Interviewer: What is the target?

Designer: It is an SCP domain-containing protein from Sedimentibacter, possibly just one domain of it. All the structures and binding outcomes we discuss are computed, and none is measured.

Interviewer: The target sequence is: MVQTAPPVNTNYEQRVVQLVNAERQAYGLPALYYDQAISNVARTKSQDMAVNRYFDHYSPTYGMANDMLLSFGITWSAWGENIASGQETPEEVVRQWMTSPTHRQNILAKHFTFLGVGYYVDSSGTPYWTQMFTTDDK

The starting design, an 86-residue minibinder, is: QSDVDEFIETLEDEEFKRNPNRDEESEMQEQVKNFSLDELIELAERLEEILEEEEEELETEEEEIYFSFVQNLLEYVYYLIKKKRQ

Backbone model:
């Protein structure tokens, strides 16, 4: 008998990866590889921001994304992080990240190879989004 | 020579720029955590200048990795400034 995917909703996370890779293709860049382990960390970051009511790259619990990735057993040669809050769809959040120079820089960076995405909705219905990018070592 | 000047000299060393690594990132984060608010503000301005200059010349993977390293460090410095102002 099959034991299929659990009820955790990852469709929005996967859609963000698709949209990012469509943007990268339009700029002539290779696709980023969707990574489930990095996505689990990114989802934890989105939940952390929602539950602990902050919006910042630094987590009072986990530190910056480099420390957080390492604490979950993920290594890298380079890393980056984009965060957002309030956008209700993957299309909206990617569009807004692409209009922001610092966020766009991460999405279009040539040196990243892996991408994880985390989506979490707080008790008030506010969505939180995190992208974590890494180069090579995961 | 100030602590900020010494920090920038380390960051701009050509051998460092070619291969910044995880241990050095952790050490630099620990070092800046102990800077005063005034030092952190000065450091943020110097890091912003570095990023502006480097953005115009990003051609190699090494240059992009260094750019990402400095950008991530600047985000940590911004957090420290915000924390000390509270």
């Amino acid at each position: 008998m099959v034991q299929t995917a659990p009820p955790v909703n990852t469709n929005y996370e996967q859609r963000v990866v698709q949209l990012v890779n469509a943007e990268r293709q339009a700029y002539g860049l290779p696709a980023l590889y969707y990574d489930q382990a990095i996505s689990n960390v990114a989802r934890t970051k989105s939940q952390d921001m929602a539950v602990n009511r902050y919006f910042d790259h630094y987590s009072p619990t986990y530190g910056m994304a480099n420390d957080m990735l390492l604490s979950f057993g993920i290594t890298w040669s380079a890393w980056g992080e984009n965060i957002a809050s309030g956008q209700e769809t993957p299309e909206e959040v990617v569009r807004q990240w692409m209009t922001s120079p610092t966020h766009r820089q991460n999405i279009l960076a040539k040196h990243f190879t892996f991408l994880g995405v985390g989506y979490y909705v707080d008790s008030s219905g506010t969505p939180y989004w995190t992208q974590m990018f890494t180069t090579d070592d995961k | 020579q100030s602590d900020v000047d010494e920090f920038i000299e380390t960051l701009e060393d050509e051998e460092f720029k070619r291969n910044p690594n995880r241990d050095e990132e952790s050490e630099m984060q620990e070092q800046v955590k102990n800077f005063s608010l005034d030092e952190l503000i000065e450091l943020a301005e110097r890091l912003e200048e570095i990023l502006e200059e480097e953005e115009e010349e990003l051609e190699t993977e090494e240059e992009e990795i260094y750019f990402s390293f400095v950008q991530n460090l600047l985000e940590y410095v911004y957090y420290l400034i915000k924390k000390k102002r509270q």

Where do they meet?

Designer: The site includes the target's Trp79 on a strand, Asn66 and Gln105 on helices, and loops carrying Asp56, His57, Tyr58, Trp76 and His111. The binder lays helix 5 across this surface, with helix 3 contributing from one side.

Interviewer: What does the binder mutation N72L do?

Designer: It is predicted to be very harmful. Asn72, on binder helix 5, rests against the target's Trp79 and hydrogen-bonds to its backbone. With leucine, the binder has no reliable placement. Leucine is similar in size but has no polar side-chain group, so the missing bond is a likely cause.

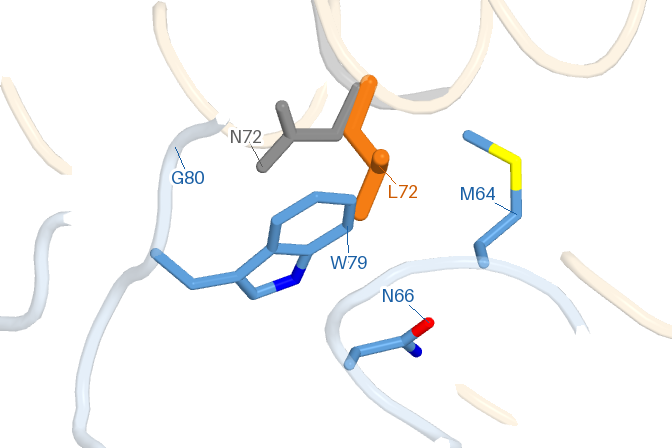
N72L overlaid on the earlier pose, with the old side chain gray, the new one orange, and target Met64, Asn66, Trp79 and Gly80 blue. Only one of the repeated predictions is pictured each time, with dashes for its possible hydrogen bonds; a bond that most other predictions lack is treated as absent in the text.

Interviewer: What about F67V with E75G?

Designer: That design scores far below the start. On binder helix 5, Phe67 lies against target Gln105, and Glu75 against target His57. Once both are trimmed, the predicted complex becomes uncertain. Lost packing and glycine's tendency to loosen helices could both contribute, but their shares can't be separated.

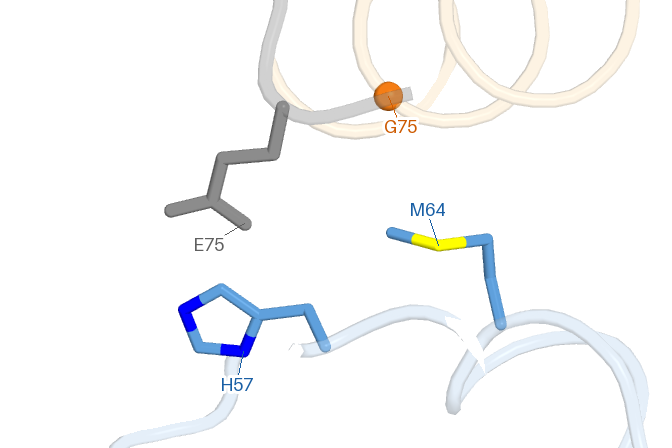
E75G beside target His57 and Met64.

Interviewer: How does L58P fare?

Designer: The predicted effect is negative. Leu58, in a binder loop, only grazes target Gln105, and proline makes no lasting contact. Binder Glu57 gains a salt bridge to target Lys110, but binder Phe67 loses its packing against Gln105. Proline's restricted backbone may reshape the loop and shift the next helix.

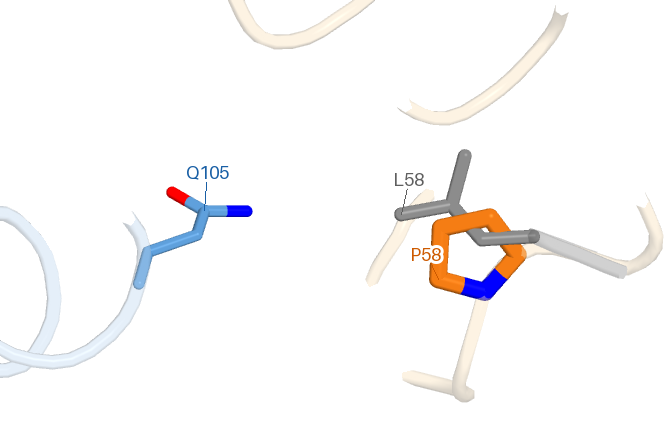
L58P near target Gln105.

Interviewer: And S68I together with E75D?

Designer: The pair is computed to be favorable, and this becomes the best design so far. On binder helix 5, Ser68 hydrogen-bonds to target His111, whereas isoleucine settles against target Phe112. Aspartate at 75 keeps the contact with target His57. A nonpolar side chain meeting an aromatic ring is a plausible gain, though this design alone can't assign the credit.

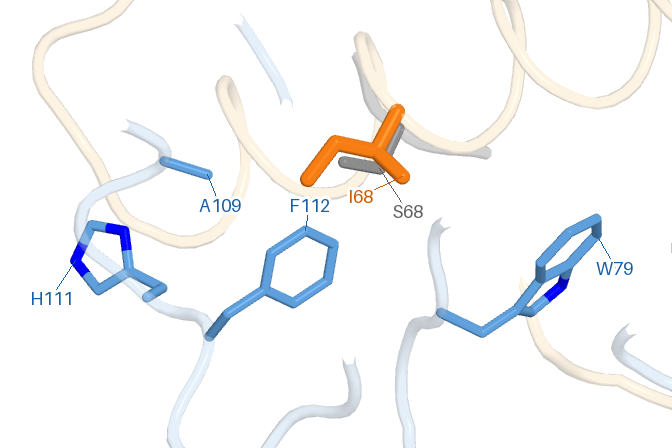
S68I among target Trp79, Ala109, His111 and Phe112.

Interviewer: Building on that, what does E25M do?

Designer: It is predicted to be deleterious. Glu25, on binder helix 3, hydrogen-bonds to target Asn66 and Trp79. Methionine preserves the packing against Trp79 but makes neither bond. Elsewhere, binder Glu59 gains a backbone hydrogen bond with target Lys110, while binder Arg22 and Tyr79 lose contact with target Leu70 and Asp56, respectively. Packing alone seems insufficient at 25.

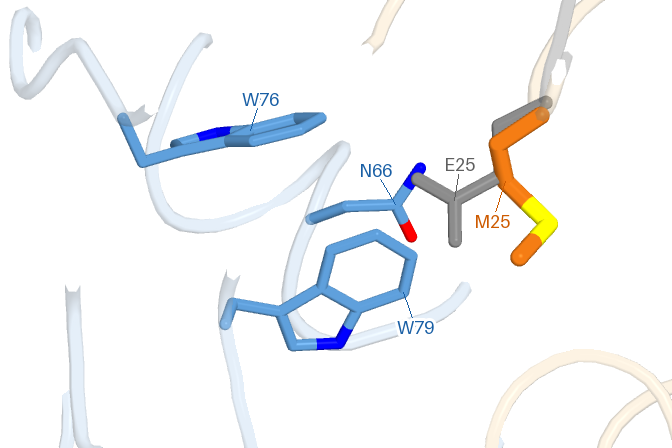
E25M with target Asn66, Trp76 and Trp79.

Interviewer: What happens with E25L and Q29L?

Designer: The predicted effect is strongly negative. Leucine at 25 gives up glutamate's hydrogen bonds and only skims target Trp79. Gln29, a turn along the same binder helix, lightly touches target Met64, Asn66 and Asp67, and its replacement brushes only Asn66. The loss at 25 looks the likelier cause, although Q29L may add to it.

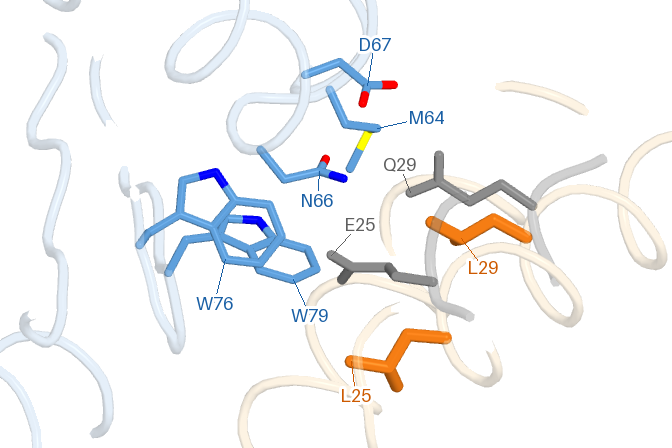
E25L and Q29L with target Met64, Asn66, Asp67, Trp76 and Trp79.

Interviewer: And N72I with Y79W?

Designer: This design scores far below the best design so far. Beforehand, binder Asn72 bonds to the backbone of target Trp79, and binder Tyr79, further along helix 5, lies against the target loop carrying Tyr58. Afterward, no dependable binding mode emerges. That echoes N72L, but the bulkier tryptophan could also be responsible.

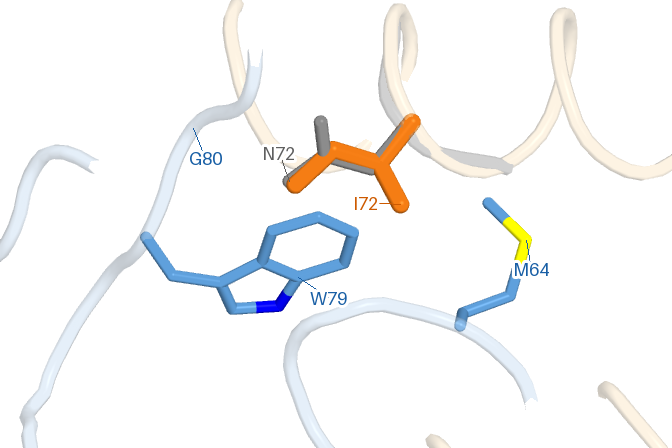
N72I overlaid on the earlier pose, near target Met64, Trp79 and Gly80.

Interviewer: What is the prediction for F67Y?

Designer: It is predicted to be helpful, and it is carried forward with S68I and E75D. Both rings lie against target Gln105, so the contacts don't explain the gain. Tyrosine keeps the flat aromatic face and adds a hydroxyl, which may suit the polar surroundings of a glutamine.

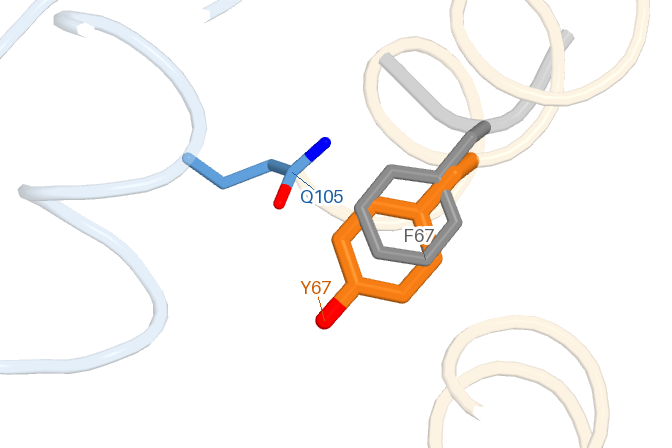
F67Y beside target Gln105.

Interviewer: How about R22W?

Designer: It is computed to be highly unfavorable. In the best design so far, Arg22 on binder helix 3 leans on target Trp76, hydrogen-bonds to its backbone and forms a salt bridge with target Asp137. With tryptophan, the binder can't be placed with confidence. A rigid, neutral ring presumably can't reproduce arginine's reach and charge.

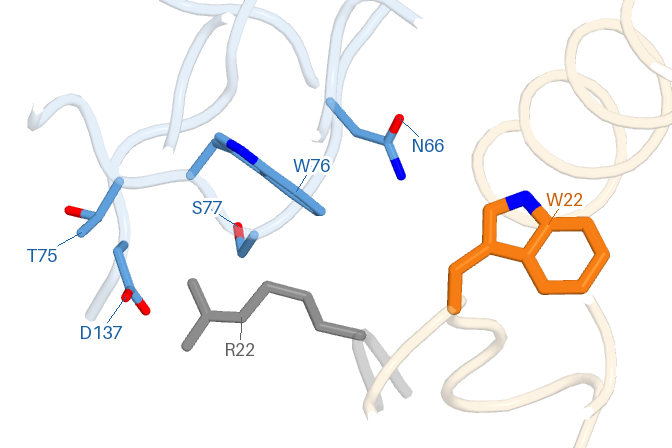
R22W overlaid on the earlier pose, near target Thr75, Trp76 and Asp137.

Interviewer: And R22E at the same position?

Designer: The predicted effect is strongly negative. Arginine's contacts with target Trp76 and Asp137 give way to an uncertain complex. Glutamate is shorter, lacks arginine's hydrogen-bond donors and would bring a negative charge toward Asp137, so attraction may turn into repulsion.

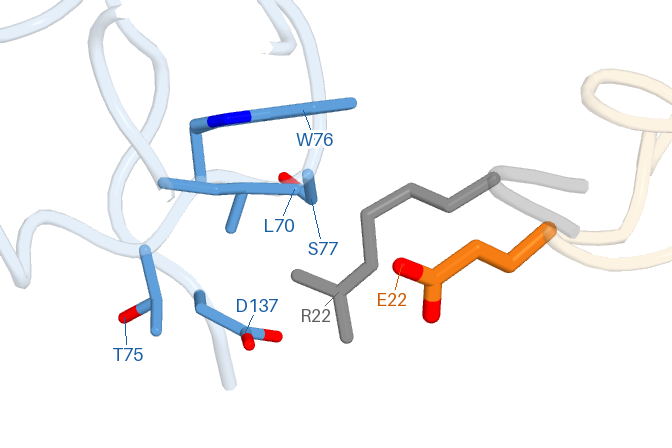
R22E overlaid on the earlier pose, near target Leu70, Trp76 and Asp137.

Interviewer: What does Y67L do?

Designer: It is predicted to be harmful. Tyrosine rests on target Gln105, while leucine finds no consistent partner. Binder Ile68 also loses its packing with target Gln105 and His111, and binder Ile65 trades His111 for target Ala78. The ring at 67 may therefore help seat this whole stretch of helix.

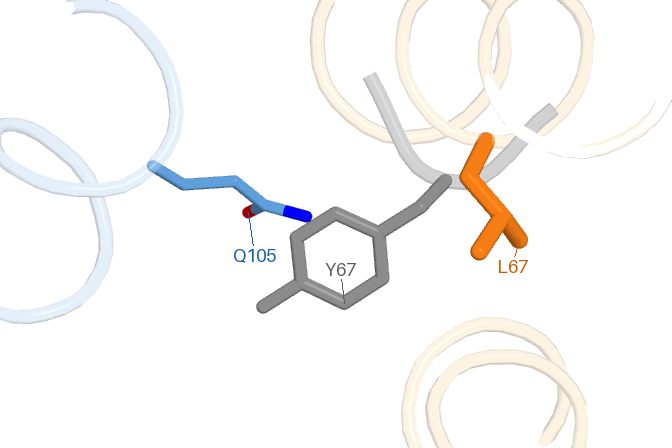
Y67L beside target Gln105.

Interviewer: What about I68S, restoring the starting residue?

Designer: That scores far below the best design so far. Binder Ile68 now nestles among target Gln105, His111 and Phe112, whereas serine makes only glancing contact with target Trp79, Asn106, His111 and Phe112. Because binder Asp75 stays, this isolates position 68 and supports isoleucine's packing as a source of the earlier gain.

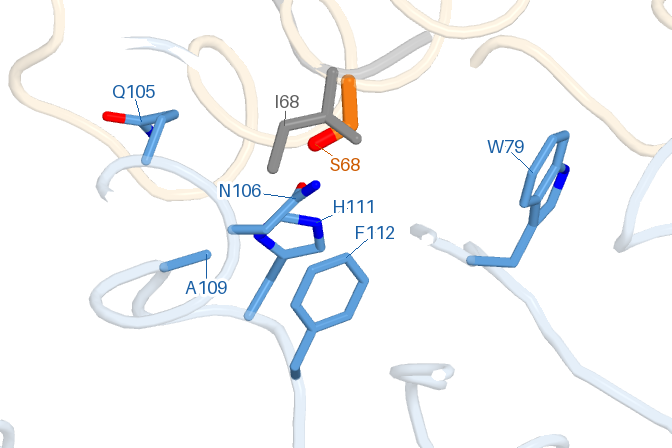
I68S among target Trp79, Gln105, Asn106, His111 and Phe112.

Interviewer: How do R22Y and I68G fare together?

Designer: They are predicted to be severely deleterious. The mutations remove both the arginine that engages target Trp76 and Asp137 and the isoleucine that sits against target Gln105, His111 and Phe112. No trustworthy arrangement results. Either loss might suffice, judging from the single mutations at these positions.

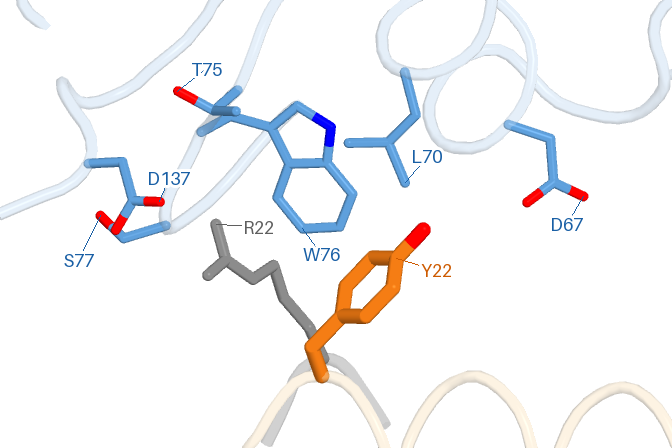
R22Y overlaid on the earlier pose, near target Leu70, Trp76 and Asp137.

Interviewer: What happens with I68W?

Designer: It is computed to be very unfavorable. Isoleucine fits against target Gln105, His111 and Phe112, but tryptophan leaves the binder without a convincing position. Taken with serine, this suggests a space of limited size, which serine underfills and tryptophan overcrowds.

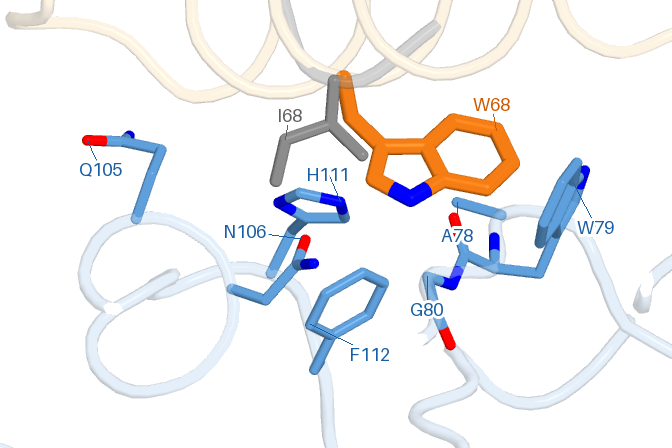
I68W overlaid on the earlier pose, among target Trp79, Gln105, His111 and Phe112.

Interviewer: And E25M, now that the binder carries Tyr67?

Designer: The predicted effect is negative, and this time large. Methionine again lies against target Trp79 without glutamate's hydrogen bonds to that residue and Asn66. The backbone bond between binder Glu59 and target Lys110 appears again, and apparently doesn't compensate. The contacts don't show why the penalty is greater here.

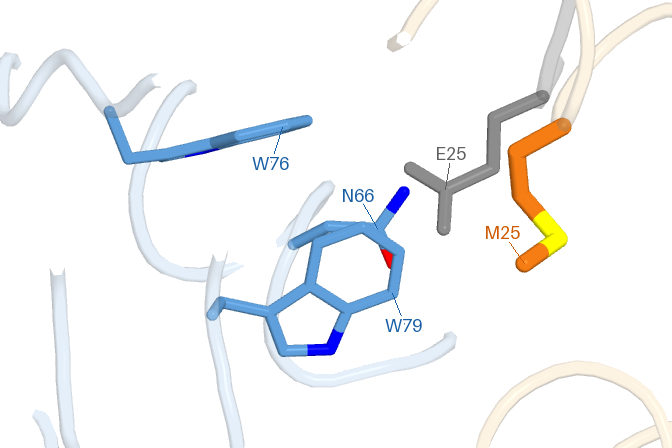
E25M near target Asn66, Trp76 and Trp79.

Interviewer: What about I65T with D75K?

Designer: The pair is predicted to be very harmful. On binder helix 5, Ile65 presses against target His111, which threonine hardly reaches. Lysine at 75 keeps the contact with target His57 and adds a hydrogen bond to the backbone of target Glu81. Lost nonpolar packing, the charge reversal or both may outweigh that new bond.

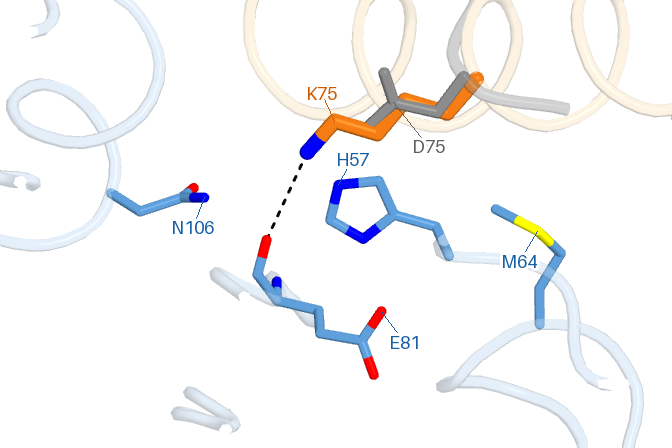
D75K with target His57, Met64, Glu81 and Asn106.

Interviewer: How does N72D fare?

Designer: It scores far below the best design so far. Asparagine bonds to the backbone of target Trp79, and with aspartate the binding mode is unresolved. The two are almost identical in shape, but aspartate is charged and lacks the amide's hydrogen-bond donor. A need for that donor would fit the leucine and isoleucine designs too.

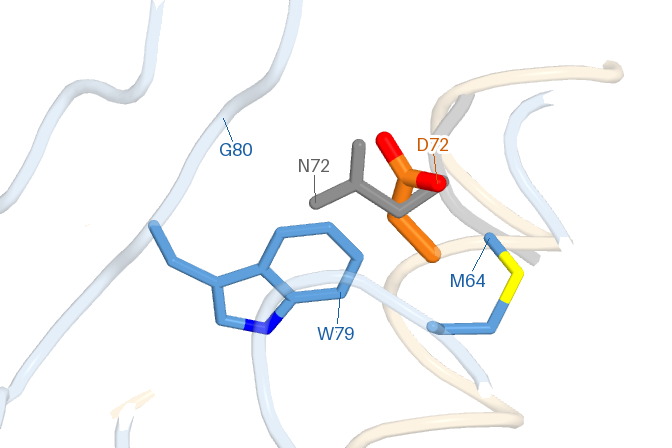
N72D near target Met64, Trp79 and Gly80.

Interviewer: And N21T with E55F?

Designer: Together they are predicted to be beneficial, and both are kept. Position 21, in a binder loop, has no persistent target contact as either residue. On binder helix 4, Glu55 grazes target Pro101, while phenylalanine grazes target Gln105. Such faint contacts don't explain the improvement, and neither mutation can be credited alone.

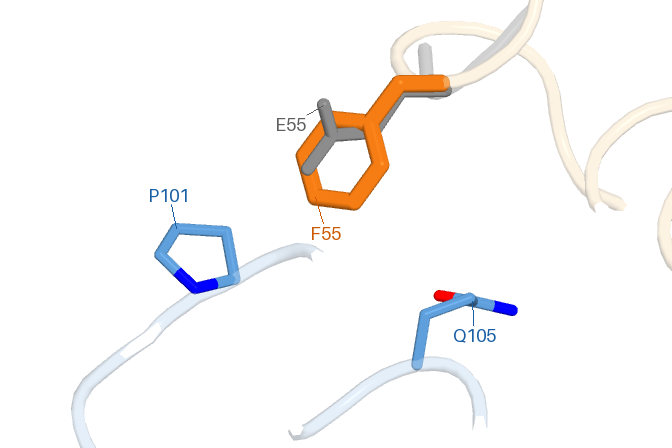
E55F near target Pro101 and Gln105.

Interviewer: Which design is best overall?

Designer: The one carrying N21T, E55F, F67Y, S68I and E75D. It scores far above the start, and its interface is predicted with confidence.

Its sequence is: QSDVDEFIETLEDEEFKRNPTRDEESEMQEQVKNFSLDELIELAERLEEILEEEFEELETEEEEIYYIFVQNLLDYVYYLIKKKRQ

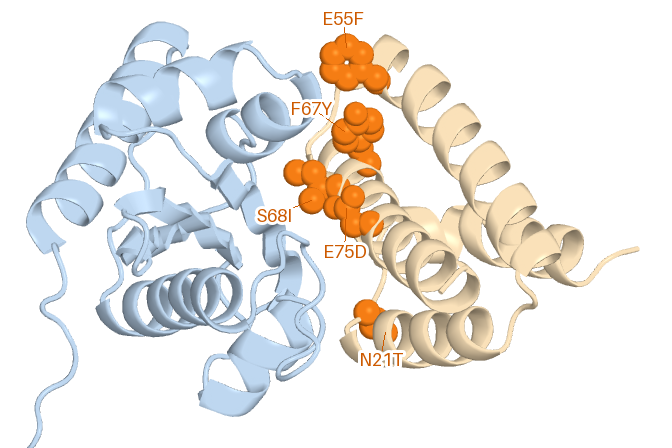
The whole final complex, with the target pale blue, the binder pale orange, and side chains that differ from the start as orange spheres.

Interviewer: So what does this target want from a binder?

Designer: The predictions favor specific polar anchors beside closely fitted packing. The anchors are binder Arg22, reaching target Asp137 and the Trp76 backbone; binder Glu25, bonding to target Asn66 and Trp79; and binder Asn72, offering an amide to the backbone of target Trp79. For packing, they favor a medium-sized nonpolar residue at 68, isoleucine here, against target Gln105, His111 and Phe112, and an aromatic ring at 67, preferably tyrosine, against Gln105.

Other helix 5 residues complete the modelled interface, though none is mutated alone. Binder Glu61, Glu64 and Ile65 gather around target His111. At the other end, binder Asp75, Tyr76 and Tyr79 cover target His57, Tyr58 and Met64, and binder Lys82 pairs with target Asp56.

The predictions disfavor nonpolar replacements for the anchors, a negative charge at 22 or 72, a tiny or very bulky residue at 68, loss of the ring at 67, and proline at 58.